# Side-chain swaps in a nanobody against mouse Ribonuclease 3

The target is the double-stranded RNA-binding (DRBM) domain of Ribonuclease 3 from Mus musculus.

Target sequence: DPKSQLQQCCLTLRTEGKEPDIPLYKTLQTVGPSHARTYTVAVYFKGERIGCGKGPSIQQAEMGAAMDALEKYNF

Starting nanobody, numbered sequentially along the chain: QWQLVESGGGLVQAGGSLRLSCTASGFTFSIYNMGWYRQTAGNEREWVAFIFSNGITGYADSVKGRFTISRDNAKNTVYLQMNSLKPEDTAVYYCAARLDTEPEPSWGQGTPVTVSS

The two are predicted to dock like this:
Amino acid sequence: DPKSQLQQCCLTLRTEGKEPDIPLYKTLQTVGPSHARTYTVAVYFKGERIGCGKGPSIQQAEMGAAMDALEKYNF
Amino acid sequence: QWQLVESGGGLVQAGGSLRLSCTASGFTFSIYNMGWYRQTAGNEREWVAFIFSNGITGYADSVKGRFTISRDNAKNTVYLQMNSLKPEDTAVYYCAARLDTEPEPSWGQGTPVTVSS
Repeated sequence: DPKSQLQQCCLTLRTEGKEPDIPLYKTLQTVGPSHARTYTVAVYFKGERIGCGKGPSIQQAEMGAAMDALEKYNF
Repeated sequence: QWQLVESGGGLVQAGGSLRLSCTASGFTFSIYNMGWYRQTAGNEREWVAFIFSNGITGYADSVKGRFTISRDNAKNTVYLQMNSLKPEDTAVYYCAARLDTEPEPSWGQGTPVTVSS
């Protein structure tokens, strides 16, 4: 899945001898009633926003953010 | 209270093996990404190995093929199996825990490993 692919790509870009940079996910917005919520999630790498996704759960929004990042940045 | 406790360090001859353990308490271990780092006096902490909550692993080039990271979510424990140890592996080894949503890790207190020639 796209989250796993992004994790592997980020591990190959690590700086030797330092803490590895990993994808970080942040929920930017939550809208709608509790039974029909839409979450907007961004994914960051090295402090830069590299993708964004929306979905009915945080997990689905994260998958969308990861897919967005993979499509944009040719990891 | 949130806590990571390392164990398993000690003195070992070159070519030997050690297994480090890091047991977590006070949080939901299964959602955390876990790592091992090491540090020698006067140097920055060096990444050694990392395991994501979904089981994906990565290793520093200097330990690849000799060290194995694993996790046991039922025991809230991450392990570092260190084989074919060399004197340059001598360091204090630290366990670290990271969420996908937090930029800073939480650290254990460290366990010293000495590899004699």

All structures and binding effects described here are inferred by computation, and none is measured.

## 1. Glycine 58 to asparagine

The starting nanobody, our first parent, has no reliably modelled position on the target, so its CDR2 residue Gly58 has no assignable contacts. Relative to this parent, the swap strengthens the predicted association.

Asn58 hydrogen-bonds to the target's Arg14 and rests against both that residue and Pro20. Glycine has no side chain to offer, so the new amide probably gives the binder a foothold on this target loop. The variant becomes the parent.

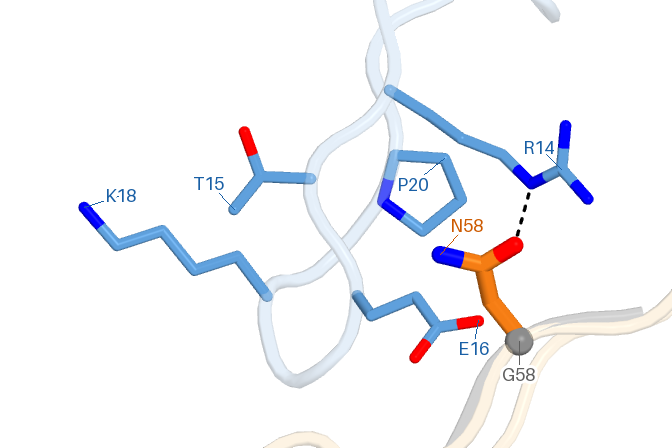
Glycine 58 (gray) to asparagine (orange), with the old binder laid onto the new pose and target residues including Arg14 and Pro20 in blue. These views use one predicted model apiece and draw its polar contacts as dashes; only those that persist from model to model count as bonds in the text.

## 2. Phenylalanine 52 to tyrosine, arginine 98 to tyrosine

Phe52 in CDR2 lies against the target's Leu11, Pro20 and Ile22, while Arg98 in CDR3 forms a salt bridge with target Glu19. Where both become tyrosine, predicted affinity falls steeply.

No dependable binding pose remains. One swap brings a hydroxyl to a nonpolar patch and the other removes a charge pair, so either could be responsible. The parent stays.

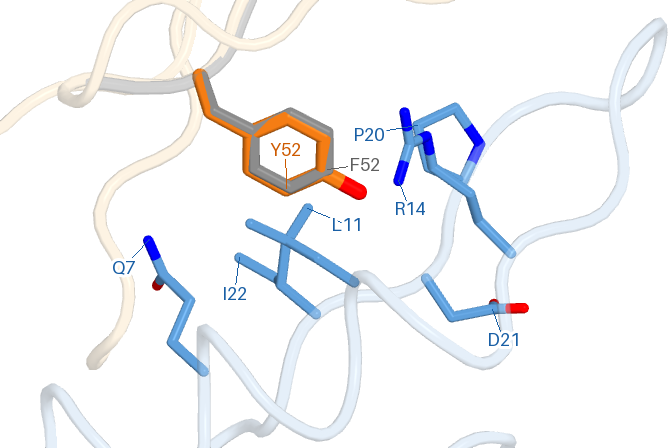
Phenylalanine 52 to tyrosine, overlaid on the parent's pose, with target Leu11, Pro20 and Ile22.

## 3. Phenylalanine 50 to tryptophan, aspartate 100 to isoleucine

Phe50 in CDR2 sits on target Pro20. Asp100 in CDR3 forms a salt bridge with target Lys3, and meets target Tyr25 through both packing and a hydrogen bond between backbones. Expected affinity after these swaps is greatly reduced.

The binder can no longer be placed with confidence, and the swaps are dropped. Tryptophan may crowd the proline, and isoleucine cannot pair with a lysine, but their effects cannot be separated.

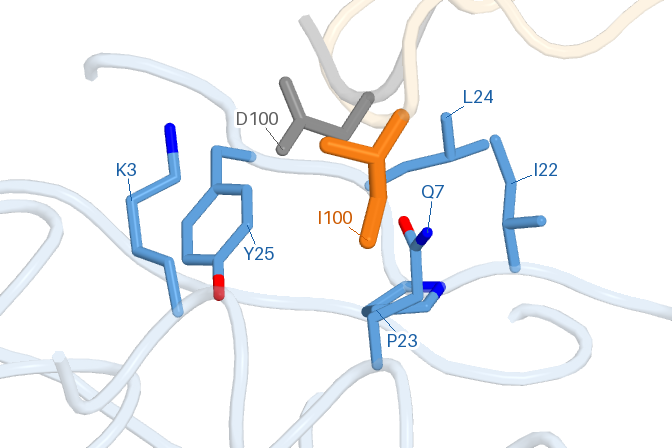
Aspartate 100 to isoleucine, overlaid on the parent's pose, with target Lys3 and Tyr25.

## 4. Threonine 57 to isoleucine, aspartate 100 to glycine

Thr57 in CDR2 only grazes target Arg14, whereas the binder's Asp100 engages target Lys3 and Tyr25. Compared with the parent, this pair greatly weakens the modelled association.

The pose is now uncertain, and the parent stands. Glycine can still make backbone hydrogen bonds, but it gives up the charge and may loosen CDR3. The isoleucine could also contribute.

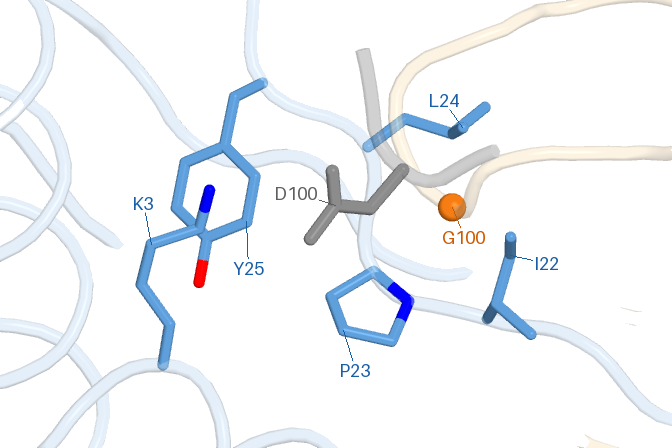
Aspartate 100 to glycine, laid onto the parent's pose beside target Lys3, Pro23 and Tyr25.

## 5. Arginine 98 to leucine, aspartate 100 to proline

These CDR3 residues each make a salt bridge, Arg98 with target Glu19 and Asp100 with target Lys3. With both replaced, computed affinity drops sharply.

No convincing complex emerges, so neither swap is kept. Both charges are gone, and proline also restricts the backbone and lacks an amide hydrogen, which could disturb the pairing with target Tyr25.

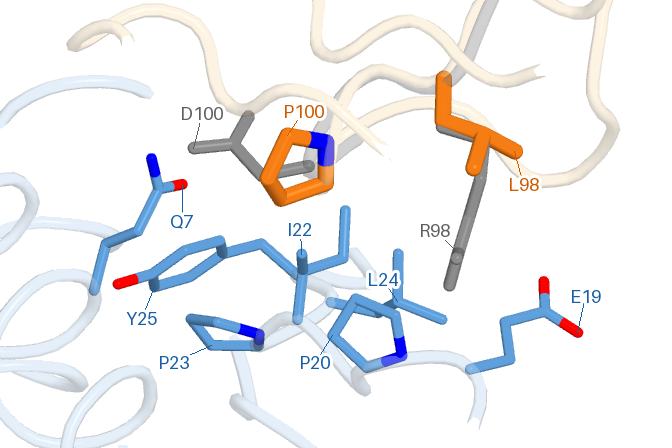
Arginine 98 to leucine and aspartate 100 to proline, overlaid on the parent's pose, with target Glu19 and Tyr25.

## 6. Asparagine 33 to leucine, threonine 101 to isoleucine

Asn33 in CDR1 brushes the target's Gln7 and Ile22, and Thr101 in CDR3 makes similarly light contact with its Tyr25 and Glu62. Predicted affinity after the two swaps is much lower.

The variant has no trustworthy pose and is set aside. Both swaps put hydrocarbon near polar target groups, which may be costly, though such faint original contacts do little to explain so large a loss.

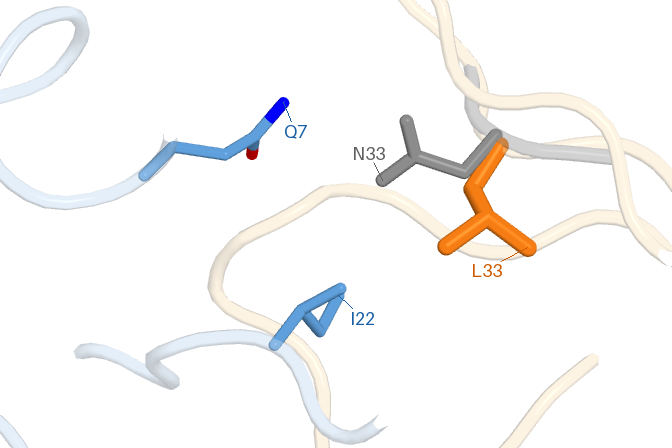
Asparagine 33 to leucine, laid onto the parent's pose, with target Gln7 and Ile22.

## 7. Threonine 101 to glutamate

Here the binder's Thr101, just within reach of target Tyr25 and Glu62, changes alone. Relative to the parent, the swap severely weakens the predicted association.

The binding position becomes unclear, and threonine is retained. Repulsion from target Glu62 is plausible, as is a need for a short side chain to preserve the shape of CDR3. A residue can matter even when it makes little contact.

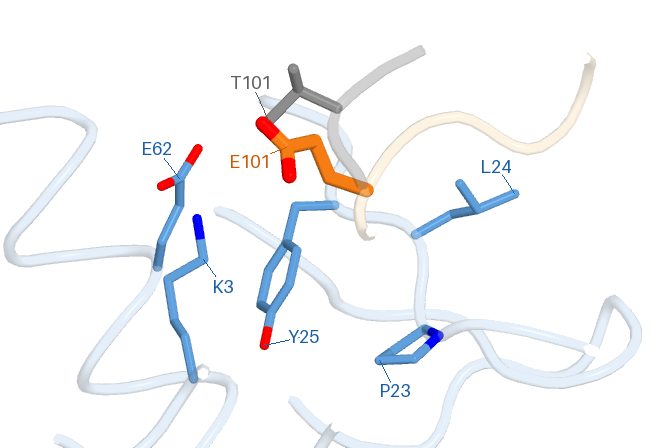
Threonine 101 to glutamate, overlaid on the parent's pose, with target Tyr25 and Glu62.

## 8. Phenylalanine 52 to tyrosine, asparagine 58 to tyrosine

In CDR2, Phe52 covers target Leu11, Pro20 and Ile22, and Asn58 hydrogen-bonds to target Arg14. Where both become tyrosine, expected affinity declines.

The loss is smaller than in variant 2, which shares the swap at 52, but again no reliable pose results. The hydroxyl at 52 may be unwelcome, or a ring at 58 may be too large for the amide's place. The parent is kept.

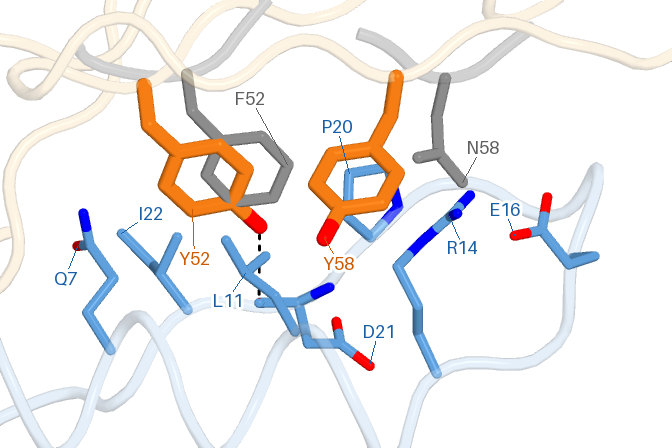
Phenylalanine 52 and asparagine 58 each changed to tyrosine, with target Leu11, Arg14, Pro20 and Ile22.

## 9. Asparagine 33 to histidine, isoleucine 56 to threonine

The binder's Asn33 only skims target Gln7 and Ile22, while Ile56 in CDR2 leans on Leu11 in a target helix. Modelled affinity after these swaps is improved.

His33 now sits against target Ile22, which the binder's Phe52 gives up, and Thr56 keeps the contact with target Leu11. The histidine ring plausibly offers more packing surface than asparagine while staying polar, but neither swap can be credited alone. Both are carried forward.

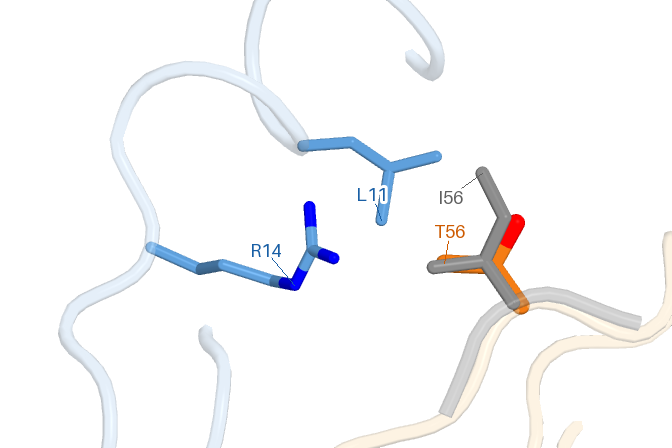
Isoleucine 56 to threonine, with target Leu11 and Arg14.

## 10. Phenylalanine 50 to leucine

The binder's Phe50 rests on target Pro20. Relative to the new parent, leucine weakens the computed association.

Leu50 still reaches the proline, and the binder's Phe52 regains target Ile22. However, target Gly17 loses its packing against framework Trp47 and its backbone hydrogen bond with CDR2 Tyr59. Aromatic faces stack well on proline, so phenylalanine may hold this target loop where its neighbours can grip it. Phe50 stays.

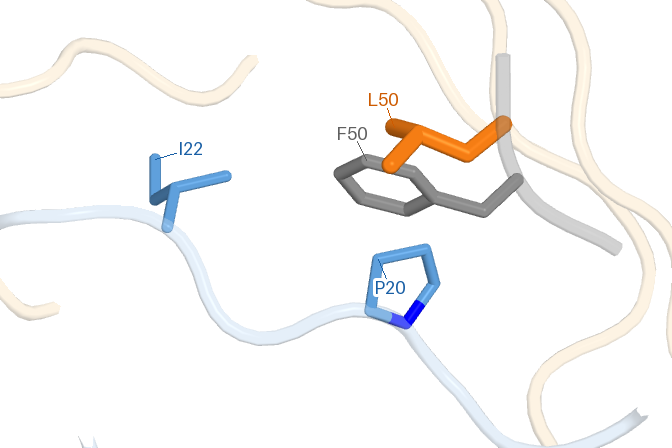
Phenylalanine 50 to leucine, with target Pro20 and Ile22.

## 11. Asparagine 58 to leucine

In this parent, Asn58 contacts target Arg14 and Pro20, with hydrogen bonds to that arginine and to the backbone of target Thr15. Where leucine takes its place, predicted affinity is roughly preserved.

Leu58 keeps the packing without the hydrogen bonds. Elsewhere on the binder, Phe52 regains target Ile22, Thr56 leaves target Leu11, and Tyr59 loses its bond to target Gly17. Leucine and asparagine are similar in size, so filling this space may matter as much as polar bonding. With no clear gain, the parent remains.

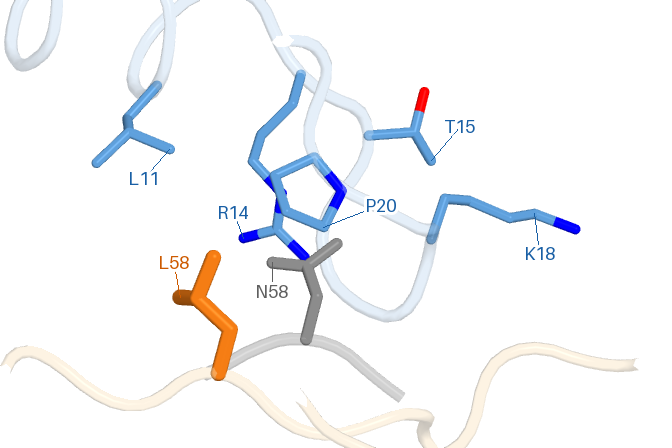
Asparagine 58 to leucine, with target Arg14, Thr15 and Pro20.

## 12. Phenylalanine 52 to asparagine

The binder's Phe52 spans Leu11 on the target's helix and Pro20 on its loop. Expected affinity after the swap is sharply reduced.

The variant finds no well-defined pose and is discarded. This single change points to position 52 itself: a small polar amide probably cannot cover the nonpolar patch as a phenyl ring does.

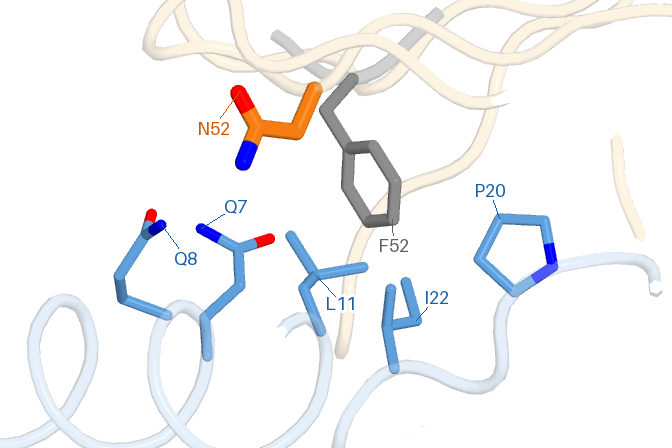
Phenylalanine 52 to asparagine, with target Leu11, Pro20 and Ile22.

## 13. Threonine 101 to tyrosine

The binder's Thr101 still makes only glancing contact with target Tyr25 and Glu62. Compared with the parent, tyrosine greatly weakens the modelled association.

No reliable placement survives, and the swap is dropped. Tyrosine is neutral, so charge repulsion cannot explain both this result and variant 7. Limited room or a role for threonine in shaping CDR3 would fit all the replacements, though the contacts establish neither.

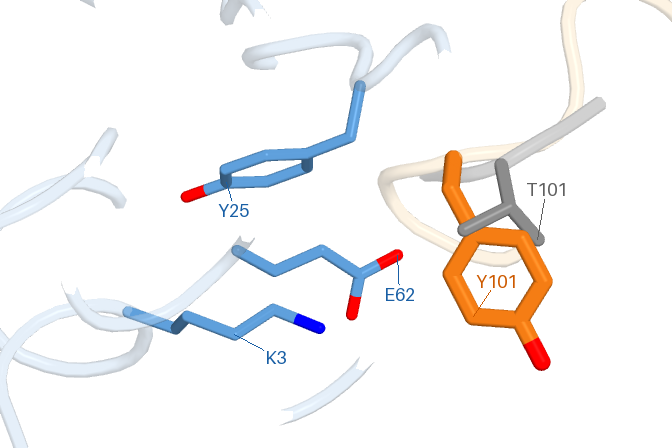
Threonine 101 to tyrosine, with target Lys3, Tyr25 and Glu62.

## 14. Histidine 33 to tryptophan, phenylalanine 50 to tryptophan

The binder's His33 and Phe50 lie against target Ile22 and Pro20, respectively. Where both become tryptophan, computed affinity plunges.

The complex is no longer modelled with confidence, so the parent holds. Two bulky indoles may overfill the space along this target loop. Trp50 also appears in variant 3, but neither variant isolates it.

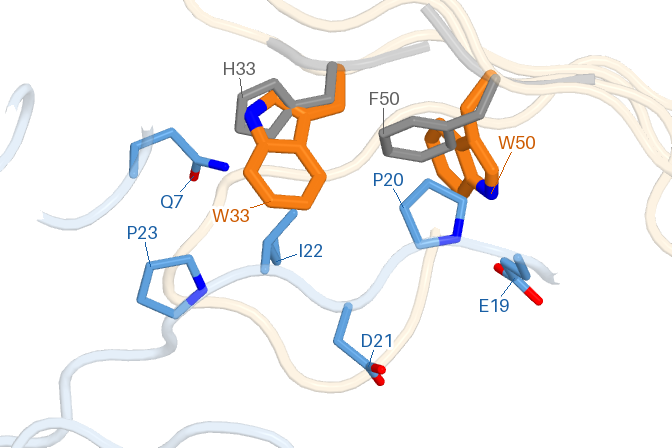
Histidine 33 and phenylalanine 50 each changed to tryptophan, overlaid on the parent's pose, with target Pro20 and Ile22.

## 15. Leucine 99 to histidine, aspartate 100 to glutamate

In CDR3, Leu99 lightly touches target Ile22 and Leu24, while Asp100 pairs with target Lys3 and bonds to the backbone of target Tyr25. Predicted affinity after these swaps is higher.

His99 makes the same faint contacts as leucine. Glu100 keeps the packing and backbone bond with target Tyr25 and adds contact with target Pro23, although the salt bridge disappears. Its extra methylene may fit better along the start of the target strand, but the histidine could share the credit. Both swaps enter the parent.

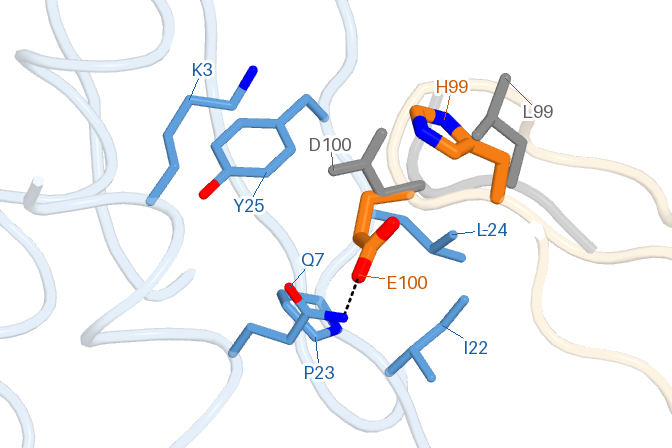
Leucine 99 to histidine and aspartate 100 to glutamate, with target Lys3 and Ile22 through Tyr25.

## 16. Tyrosine 59 to isoleucine, glutamate 100 to lysine

Both binder residues make backbone hydrogen bonds, Tyr59 in CDR2 with target Gly17 and Glu100 with target Tyr25. Relative to the parent, the swaps leave the predicted association far weaker.

The variant lacks a credible pose and is not kept. Lysine reverses the charge near target Lys3, and a branched isoleucine may shift the CDR2 backbone. Either could account for the loss.

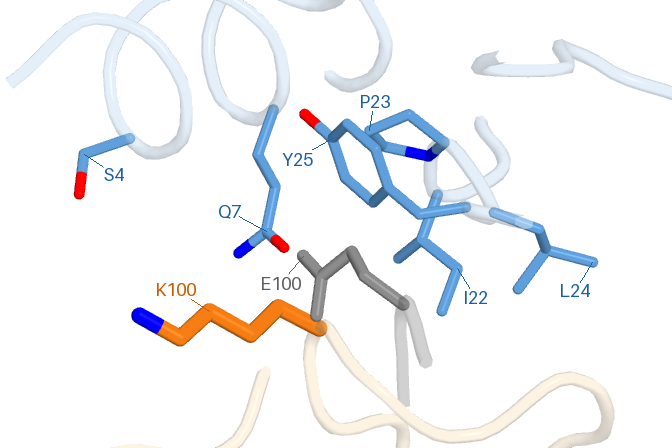
Glutamate 100 to lysine, with target Gln7, Pro23 and Tyr25.

## 17. Threonine 57 to tyrosine, glutamate 100 to valine

The binder's Thr57 scarcely reaches target Arg14, and its Glu100 lies along target Pro23 and Tyr25. Where these swaps are made, expected affinity falls a long way.

The pose again becomes unreliable, leaving the parent in place. Valine has neither the reach nor the charge of glutamate, a likely cost, although the added bulk at 57 cannot be ruled out.

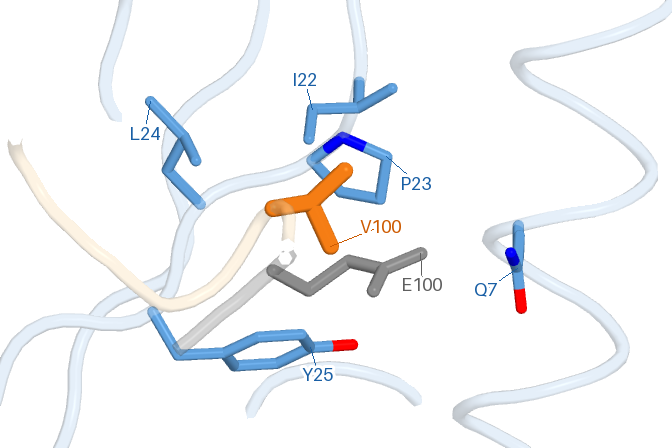
Glutamate 100 to valine, laid onto the parent's pose, with target Pro23 and Tyr25.

## 18. Histidine 33 to tyrosine, asparagine 58 to leucine

The binder's His33 contacts target Ile22. Its Asn58 by now hydrogen-bonds to target Arg14 and to the backbones of target Thr15 and Lys18. Modelled affinity after the swaps is greatly reduced.

Tyr33 keeps target Ile22 and adds a hydrogen bond to target Gln7, while Leu58 retains only its packing. The binder's Asp61 gains target Gly17, and its Glu100 forms a salt bridge with target Lys3. However, its Trp47 loses target Gly17, and its Phe52 loses target Arg14 and Pro20.

The new contacts apparently cannot offset a looser hold on the loop. Since Leu58 is roughly neutral in variant 11, suspicion falls on the tyrosine or the combination, though the parent has changed since then. Neither swap is kept.

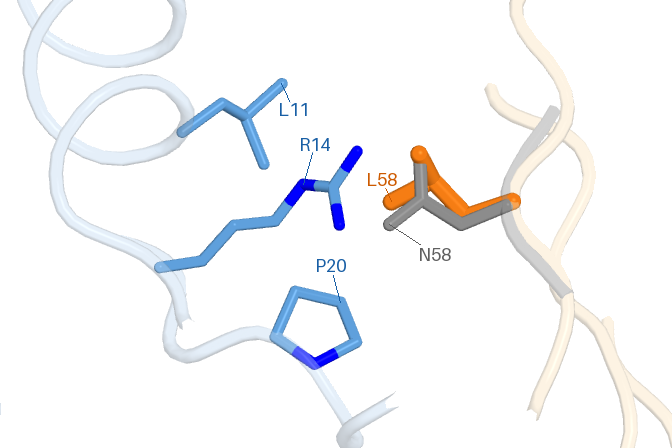
Asparagine 58 to leucine, with the old binder laid onto the new pose beside target Leu11, Arg14 and Pro20.

## 19. Glutamate 100 to methionine

The binder's Glu100, which rests against target Pro23 and Tyr25, now changes alone. Relative to the parent, methionine greatly weakens the computed association.

Met100 keeps the packing and backbone bond with target Tyr25, and touches target Lys3 in place of Pro23. Length and backbone pairing therefore seem insufficient. A negative charge near the lysine may help even without a direct salt bridge, which would fit every variant at this position. Glutamate stays.

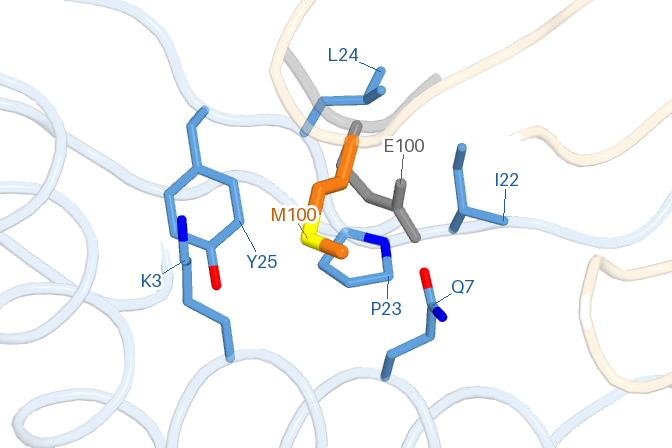
Glutamate 100 to methionine, with target Lys3, Pro23 and Tyr25.

## The resulting design and what the target wants

The best design is variant 15, which carries glycine 58 to asparagine, asparagine 33 to histidine, isoleucine 56 to threonine, leucine 99 to histidine and aspartate 100 to glutamate. It is predicted to bind far better than the starting nanobody, with moderate confidence in the modelled interface.

Final sequence: QWQLVESGGGLVQAGGSLRLSCTASGFTFSIYHMGWYRQTAGNEREWVAFIFSNGTTNYADSVKGRFTISRDNAKNTVYLQMNSLKPEDTAVYYCAARHETEPEPSWGQGTPVTVSS

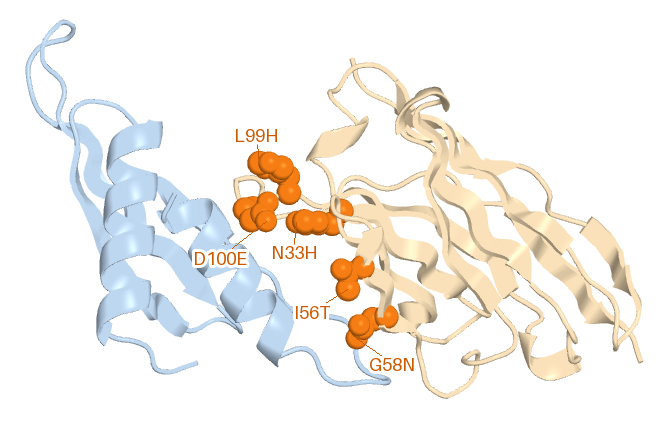
The whole final complex, with the target in pale blue, the binder in pale orange and side chains that differ from the start as orange spheres.

The predictions favor a binder that holds the target loop from Arg14 to Pro23 with closely fitted rings. The binder's Trp47, Phe50 and Phe52 surround target Pro20, and Phe52 extends to target Leu11 and Arg14. Single swaps support phenylalanine at both 50 and 52. Position 58 suits a medium-sized side chain, with asparagine supplying hydrogen bonds and leucine doing about as well in one parent. Histidine at 33 and threonine at 56 are favored as a pair.

Polar contacts surround this core in the model. The binder's Arg98 and Tyr37 engage target Glu19, its Lys64 pairs with target Glu16, and its Tyr59 bonds to the backbone of target Gly17, though none of these residues is tested alone. In CDR3, the predictions favor an acidic residue at 100, backbone-paired with target Tyr25, and the best version is glutamate alongside histidine at 99.

The predictions argue against removing the acid at 100, replacing Thr101 with something larger, shrinking the rings at 50 or 52, and, less certainly, enlarging those at 33 and 50. They favor preserving the fit around target Pro20 over adding contacts elsewhere at its expense.